# A nanobody against a putative HNH endonuclease

The target, a putative DNA-binding HNH endonuclease from Perisivirus Pr (possibly a single domain): MDYDCISKLIKYSPESGKLFWVKRDDVCKSWNTRYAGKEAFTATLNGYKYGKILGKNYYAHRIAWLIMNGEFADEIDHIDGNRSNNIYNNLRSVSHQNNMKKYNYAVKQ

The starting nanobody: QVQLQESGGGLVQAGGSLRLSCAASGRTFRTYGAGWFRQAPGKEREFVAAISPPGWYTNYADSVKGRFTISRDNAKNTVYLQMNSLKPEDTAVYYCAAGRLHLIESGEVYWGQGTQVTVSS

Backbone model:
């Protein structure tokens, strides 16, 4: 599942850290009445917010990052240690490749 | 790989308005964050504004909050900067930037060529 697919189904509020279902033209009106605009990913697994998009399971912080950055990160850290706090400024990409890029830039200079 | 071309710069009186445009190449531009930076003569390039890929979320430097508005039209692969209530201290070369949103403020981005904005008193 990629950015183009997910961004049509889920809206993210970086100030609240919440994800919301987007109104859809490909579903019946009763689905939109029940879910559109309502908070998505309210379930929790090991402290992480969690949910399904089109039958696949995702952590909320990974979807939030995808929407904000256009691609998944290798790994995302919650800066304050609260796994359910998905405010964007509380999310940080932590990847071996990102660390190597920073190192390589410094060495080149 | 993204190429960026700014337009809309020029000379304007203090208190006036200008709208900058940044045309982007590449089919994946809609998945990139975008932003504007500026550089006055003898100064370092400074952050002005950033916008998320869907265009729903924006961030501004304190010096421009309430006066400038960043926006995007992904169907046109274009990012805009609406600059209102312009001051002489806004005089600079304005650069469009594109990259992953979390990297925009650190400047790890593709750059445009720049467009001059001059605000006269």

Residues are numbered sequentially along each chain, not by an antibody scheme. All structures and outcomes here come from a prediction model, and none from experiment.

The site includes the target's helical residues Tyr3, Asp4, Trp65, Met68 and Asn69, strand residues Lys11 and Tyr12, and loop residues Pro14, Gly70 and Glu71. Among the nanobody's binding loops, CDR1 lies by Tyr3 and Asp4, CDR2 spans Tyr3, Met68 and the stretch from Lys11 to Pro14, and CDR3 gathers around Asn69. Every substitution is in the nanobody, and each trial is made from, and compared with, the best design so far.

## CDR2 and the neighbouring loops

Trial 1, Tyr57Phe + Leu101Ile, is predicted to bind far worse. In CDR2, Tyr57 lies against the target's Tyr12, Ser13, Pro14 and Met68 and hydrogen-bonds to the backbone of Tyr12 and Ser13. In CDR3, Leu101 rests on target Met68, and its backbone bonds to Asn69. The model cannot place the variant reliably, so either the missing hydroxyl or the shifted branch could be responsible.

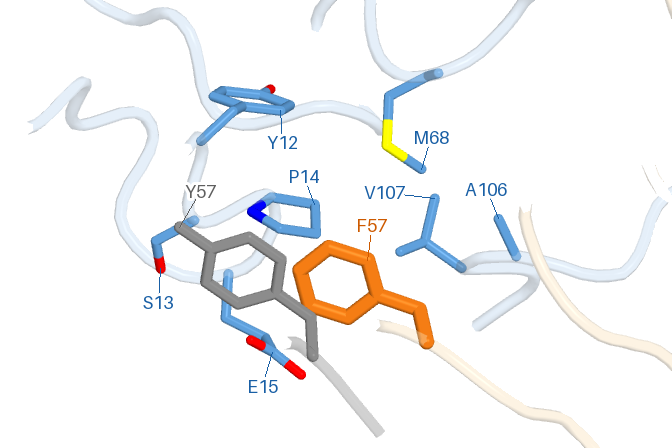
Tyr57Phe beside target Tyr12, Ser13, Pro14 and Met68, with the old side chain gray, the new one orange and target residues blue. Throughout, dashed lines are the polar contacts of just the one model drawn; a bond that most other predictions lack is treated as absent in the text.

In trial 2, Ser52Asp + Pro54Gln, predicted affinity decreases sharply. Both CDR2 residues make only glancing contact, Ser52 with target Met68 and Pro54 with Tyr3 and Ile67. No dependable pose emerges. A negative charge beside nonpolar Met68 may be costly, though the substitutions are not separated.

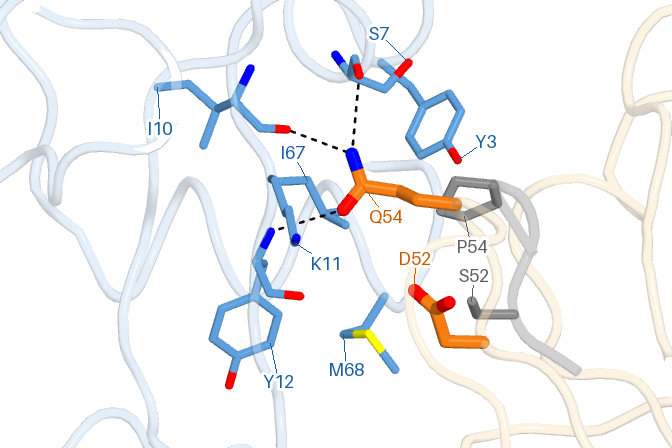
Ser52Asp and Pro54Gln near target Tyr3, Ile67 and Met68.

Trial 3, Tyr57Asn + Leu101Phe, gives a much poorer predicted binder, with no settled position on the target. Asparagine can hydrogen-bond but lacks the ring that covers target Pro14 and Met68, while phenylalanine may crowd the space that Leu101 occupies.

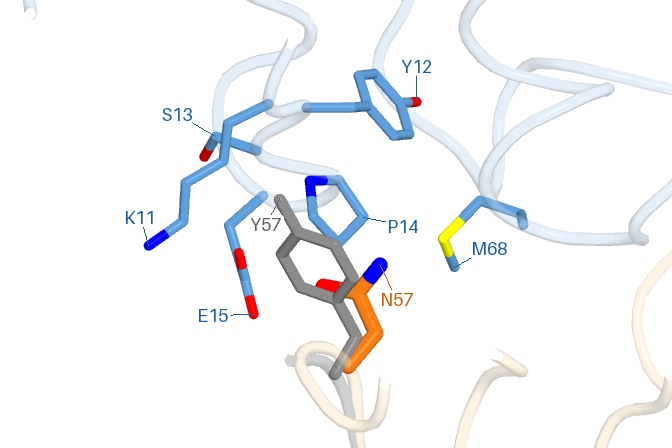
Tyr57Asn, laid onto the earlier pose, near target Tyr12, Pro14 and Met68.

With Tyr57Pro + Leu101Val, trial 4 is far less likely to bind, by the model. Proline removes the ring and constrains the CDR2 backbone, and valine has less reach toward target Met68. Both are plausible costs, but the pose is too uncertain to tell.

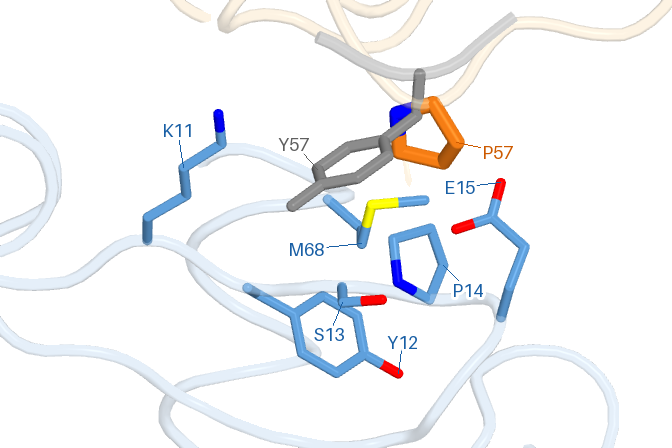
Tyr57Pro on the earlier pose, beside target Tyr12, Ser13 and Pro14.

Trial 5 combines Tyr57Ile + Arg100Leu, and predicted affinity decreases steeply. Arg100, in CDR3, forms a salt bridge with target Glu71 and a hydrogen bond to the backbone of Asn69. Leucine's side chain can make neither, and isoleucine lacks the hydroxyl of Tyr57. The variant finds no convincing placement.

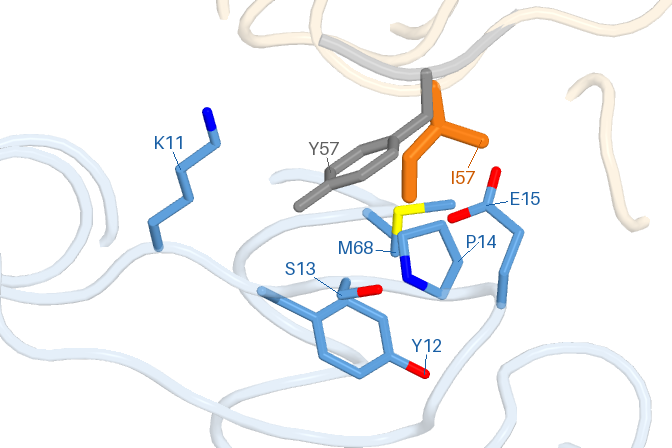
Tyr57Ile superimposed on the earlier pose, with target Tyr12, Pro14 and Met68.

Trial 6, Thr31Pro + Trp56Tyr, is predicted to bind much worse. Thr31 of CDR1 sits against target Tyr3 and Gly70, and Trp56 of CDR2 leans on Lys11. Proline could distort CDR1, and tyrosine offers a smaller ring, but without a reliable pose the cause stays open.

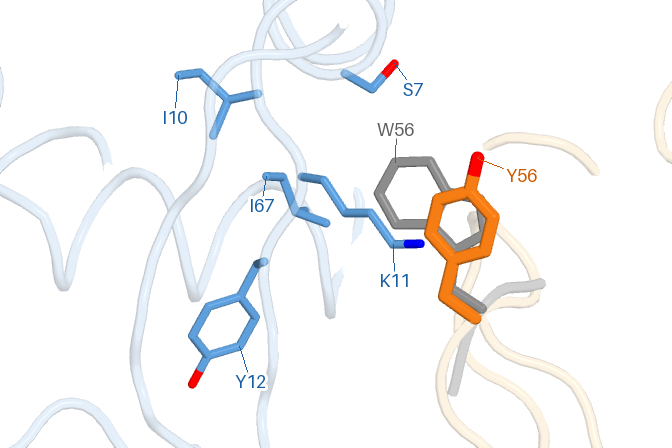
Trp56Tyr on the earlier pose, near target Ser7, Lys11 and Tyr12.

Trial 7 makes Tyr57Ser alone and yields a far poorer predicted binder that the model cannot dock with confidence. Here the loss belongs to one position. Serine keeps a hydroxyl, but on a very short side chain, which suggests that tyrosine's reach and its broad face against target Pro14 and Met68 matter.

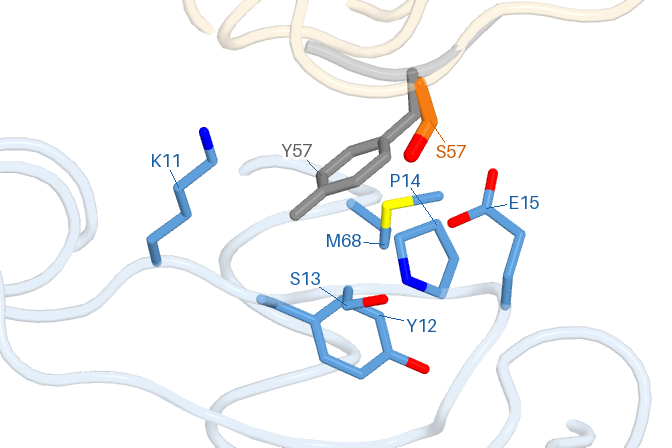
Tyr57Ser laid onto the earlier pose, by target Tyr12, Ser13, Pro14 and Met68.

For trial 8, Trp56Asp + His102Met, predicted affinity decreases greatly. His102, in CDR3, nestles against target Trp65 and Asn69 and hydrogen-bonds to Asn69 through both backbone and side chain. Methionine lacks that polar ring, while aspartate replaces the large ring beside target Lys11 with a small acid. No trustworthy pose shows which matters more.

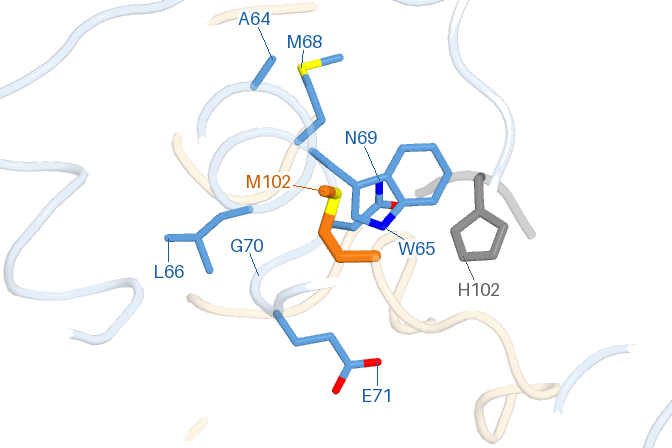
His102Met on the earlier pose, among target Trp65, Asn69 and Glu71.

## The contacts around target Tyr3 and Asp4

Trial 9, Pro54Gln + Glu105Arg, is predicted to bind better and becomes the best design so far. Gln54 brushes target Tyr3 and Ser7, where proline brushed Tyr3 and Ile67. Position 105, in CDR3, has no persistent target contact before or after. Tyr57 actually loses its contact with target Tyr12 and its bonds to the Tyr12 and Ser13 backbone, so those appear dispensable. The contacts do not explain the gain, and neither substitution can take sole credit. Tolerance of Gln54 does shift suspicion in trial 2 toward Asp52.

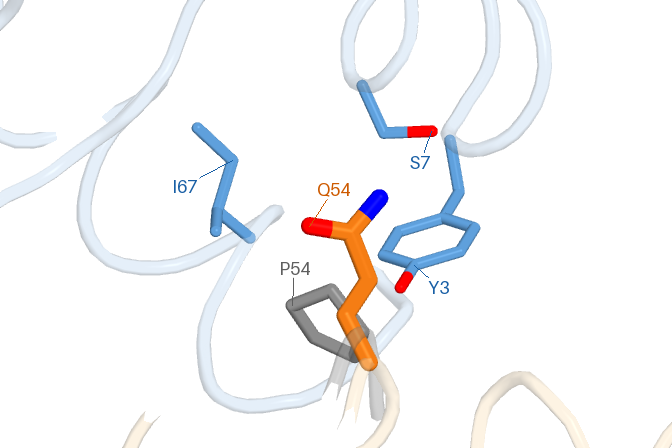
Pro54Gln beside target Tyr3, Ser7 and Ile67.

Trial 10, Arg30Tyr + Arg100Ser, is less likely to bind, by the model, and is set aside. In CDR1, Arg30's salt bridge with target Asp4 gives way to a tyrosine that hydrogen-bonds to Asp4 and lies against it and Tyr3. Ser100 only grazes target Asn69 and Glu71, losing arginine's salt bridge and hydrogen bond. That uncompensated loss is the likelier cause.

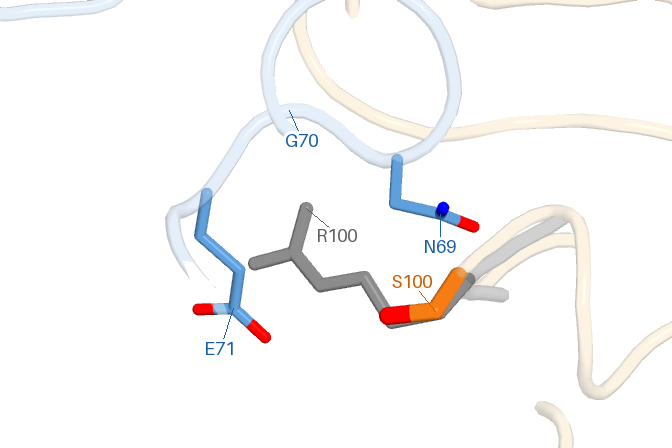
Arg100Ser next to target Asn69, Gly70 and Glu71.

## CDR2 between target Met68 and Lys11

In trial 11, Ser52Thr + Glu108Pro, predicted affinity decreases sharply and the placement becomes uncertain. Threonine adds a methyl group where Ser52 skims target Met68. Glu108, in CDR3, has no lasting target contact, but proline could reshape that loop. The contacts alone do not account for so large a loss.

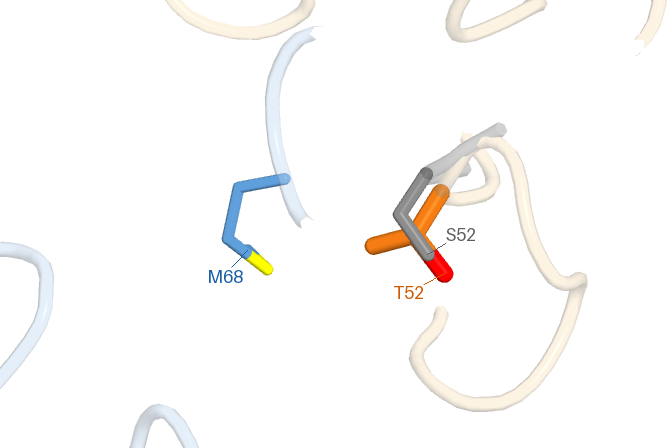
Ser52Thr beside target Met68.

Trial 12, Ser52Asp + Gly55Glu, is a much poorer predicted binder, with no well-defined pose. Aspartate again brings charge toward target Met68. Gly55 makes no steady contact, but glycine permits backbone angles that glutamate resists, so the shape of CDR2 may suffer too.

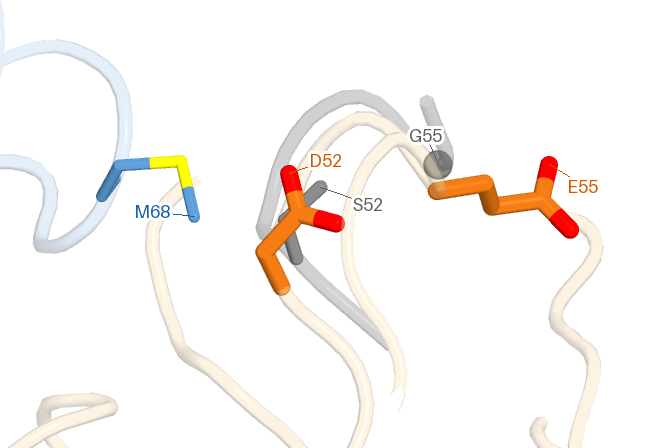
Ser52Asp and Gly55Glu with target Met68.

Trial 13 makes Trp56Asp alone, and predicted affinity increases. Where tryptophan merely rested on target Lys11, aspartate forms a salt bridge with it, and Tyr57 gains contact with target Tyr88. Charge pairing, or room for the loop to settle, may explain the gain. The result also points to His102Met as the likely problem in trial 8, although the background has changed since then. Asp56 is carried forward.

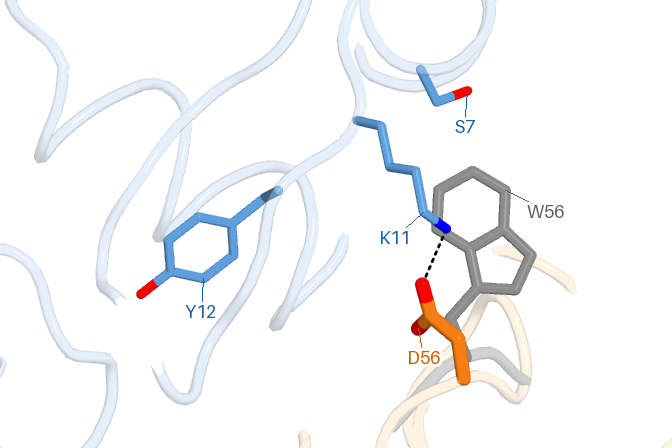
Trp56Asp near target Ser7, Lys11 and Tyr12.

Trial 14, Asp56Ser + Tyr57Gln, is predicted to bind far worse and cannot be placed reliably. Serine gives up the charge that pairs with target Lys11. Glutamine removes the ring that now touches target Pro14, Glu15, Met68 and Tyr88, and a flexible amide is probably a poor match for this largely nonpolar patch.

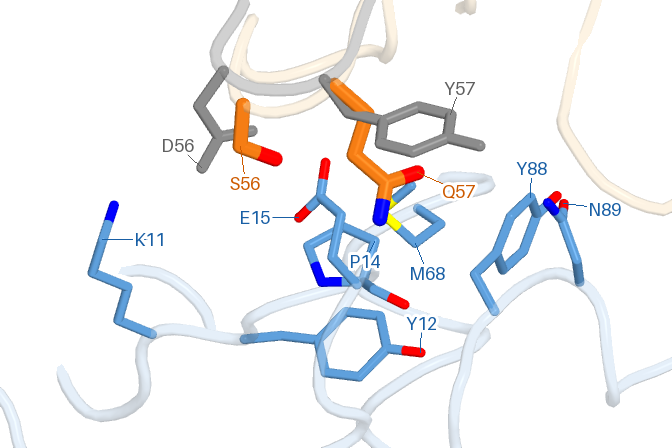
Asp56Ser and Tyr57Gln on the earlier pose, with target Lys11, Pro14, Met68 and Tyr88.

With Ser52Ile + Tyr57Phe, trial 15 is far less likely to bind, by the model, and its pose is unresolved. Ser52 by now sits against target Met68, where isoleucine may be too bulky. Phenylalanine keeps the ring at 57 but drops the hydroxyl. As in trial 1, it has a partner substitution, so the hydroxyl's value is not isolated.

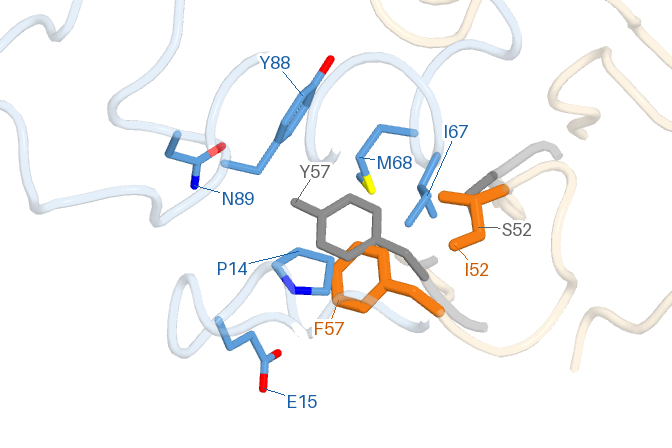
Ser52Ile and Tyr57Phe near target Pro14, Met68, Tyr88 and Asn89.

## CDR1 and CDR2 at the target's helices

Trial 16, Arg30Tyr + Pro53Ile, gives a better predicted binder, and both substitutions are kept. Tyr30 replaces the salt bridge to target Asp4 with a hydrogen bond and close packing. In CDR2, Pro53 had come to touch only target Met68, whereas Ile53 reaches Tyr3, Met68 and Asn69, plausibly filling that space more fully. Asp56 also gains contact with target Pro14, and Tyr57 with Asn89. The credit cannot be divided, but Tyr30's presence here supports blaming Ser100 in trial 10.

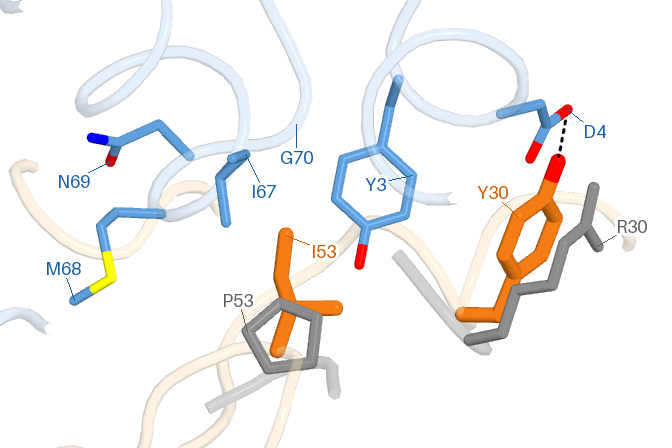
Arg30Tyr and Pro53Ile among target Tyr3, Asp4, Met68 and Asn69.

## What the target asks of a binder

The best design overall carries Arg30Tyr + Pro53Ile + Pro54Gln + Trp56Asp + Glu105Arg. It has a confidently modelled interface and is predicted to bind far better than the start.

Its sequence: QVQLQESGGGLVQAGGSLRLSCAASGRTFYTYGAGWFRQAPGKEREFVAAISIQGDYTNYADSVKGRFTISRDNAKNTVYLQMNSLKPEDTAVYYCAAGRLHLIRSGEVYWGQGTQVTVSS

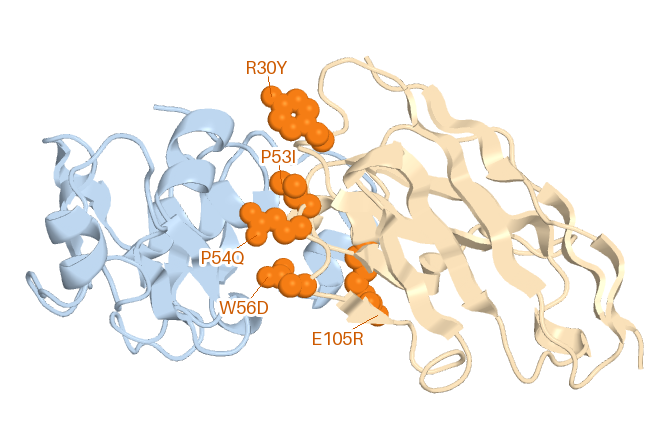
The final complex, with the target pale blue, the nanobody pale orange and side chains that differ from the start as orange spheres.

The predictions favor tyrosine at nanobody position 57, which finally lies against target Pro14, Met68 and Tyr88 and hydrogen-bonds to Asn89. They also favor keeping CDR3's grip around target Asn69: positively charged Arg100 paired with Glu71, nonpolar Leu101 against Met68 and Tyr88, and the polar ring of His102 between Trp65 and Asn69. Those CDR3 residues were changed only alongside others, so the evidence for each is indirect.

Around the target's helices, the favored combination is small Ser52 and hydrophobic Ile53 against Met68, Thr31 against Tyr3, and hydrogen bonds from Gln54 to Tyr3 and from Tyr30 to Asp4. At 56, aspartate is preferred to tryptophan. In the final model it rests on target Pro14 without the Lys11 salt bridge, so its small size may matter as much as its charge.

The predictions argue against replacing Tyr57, removing the charge at 100, or putting bulk or charge at 52. New prolines also appeared only in much poorer predicted binders, though always with a second substitution.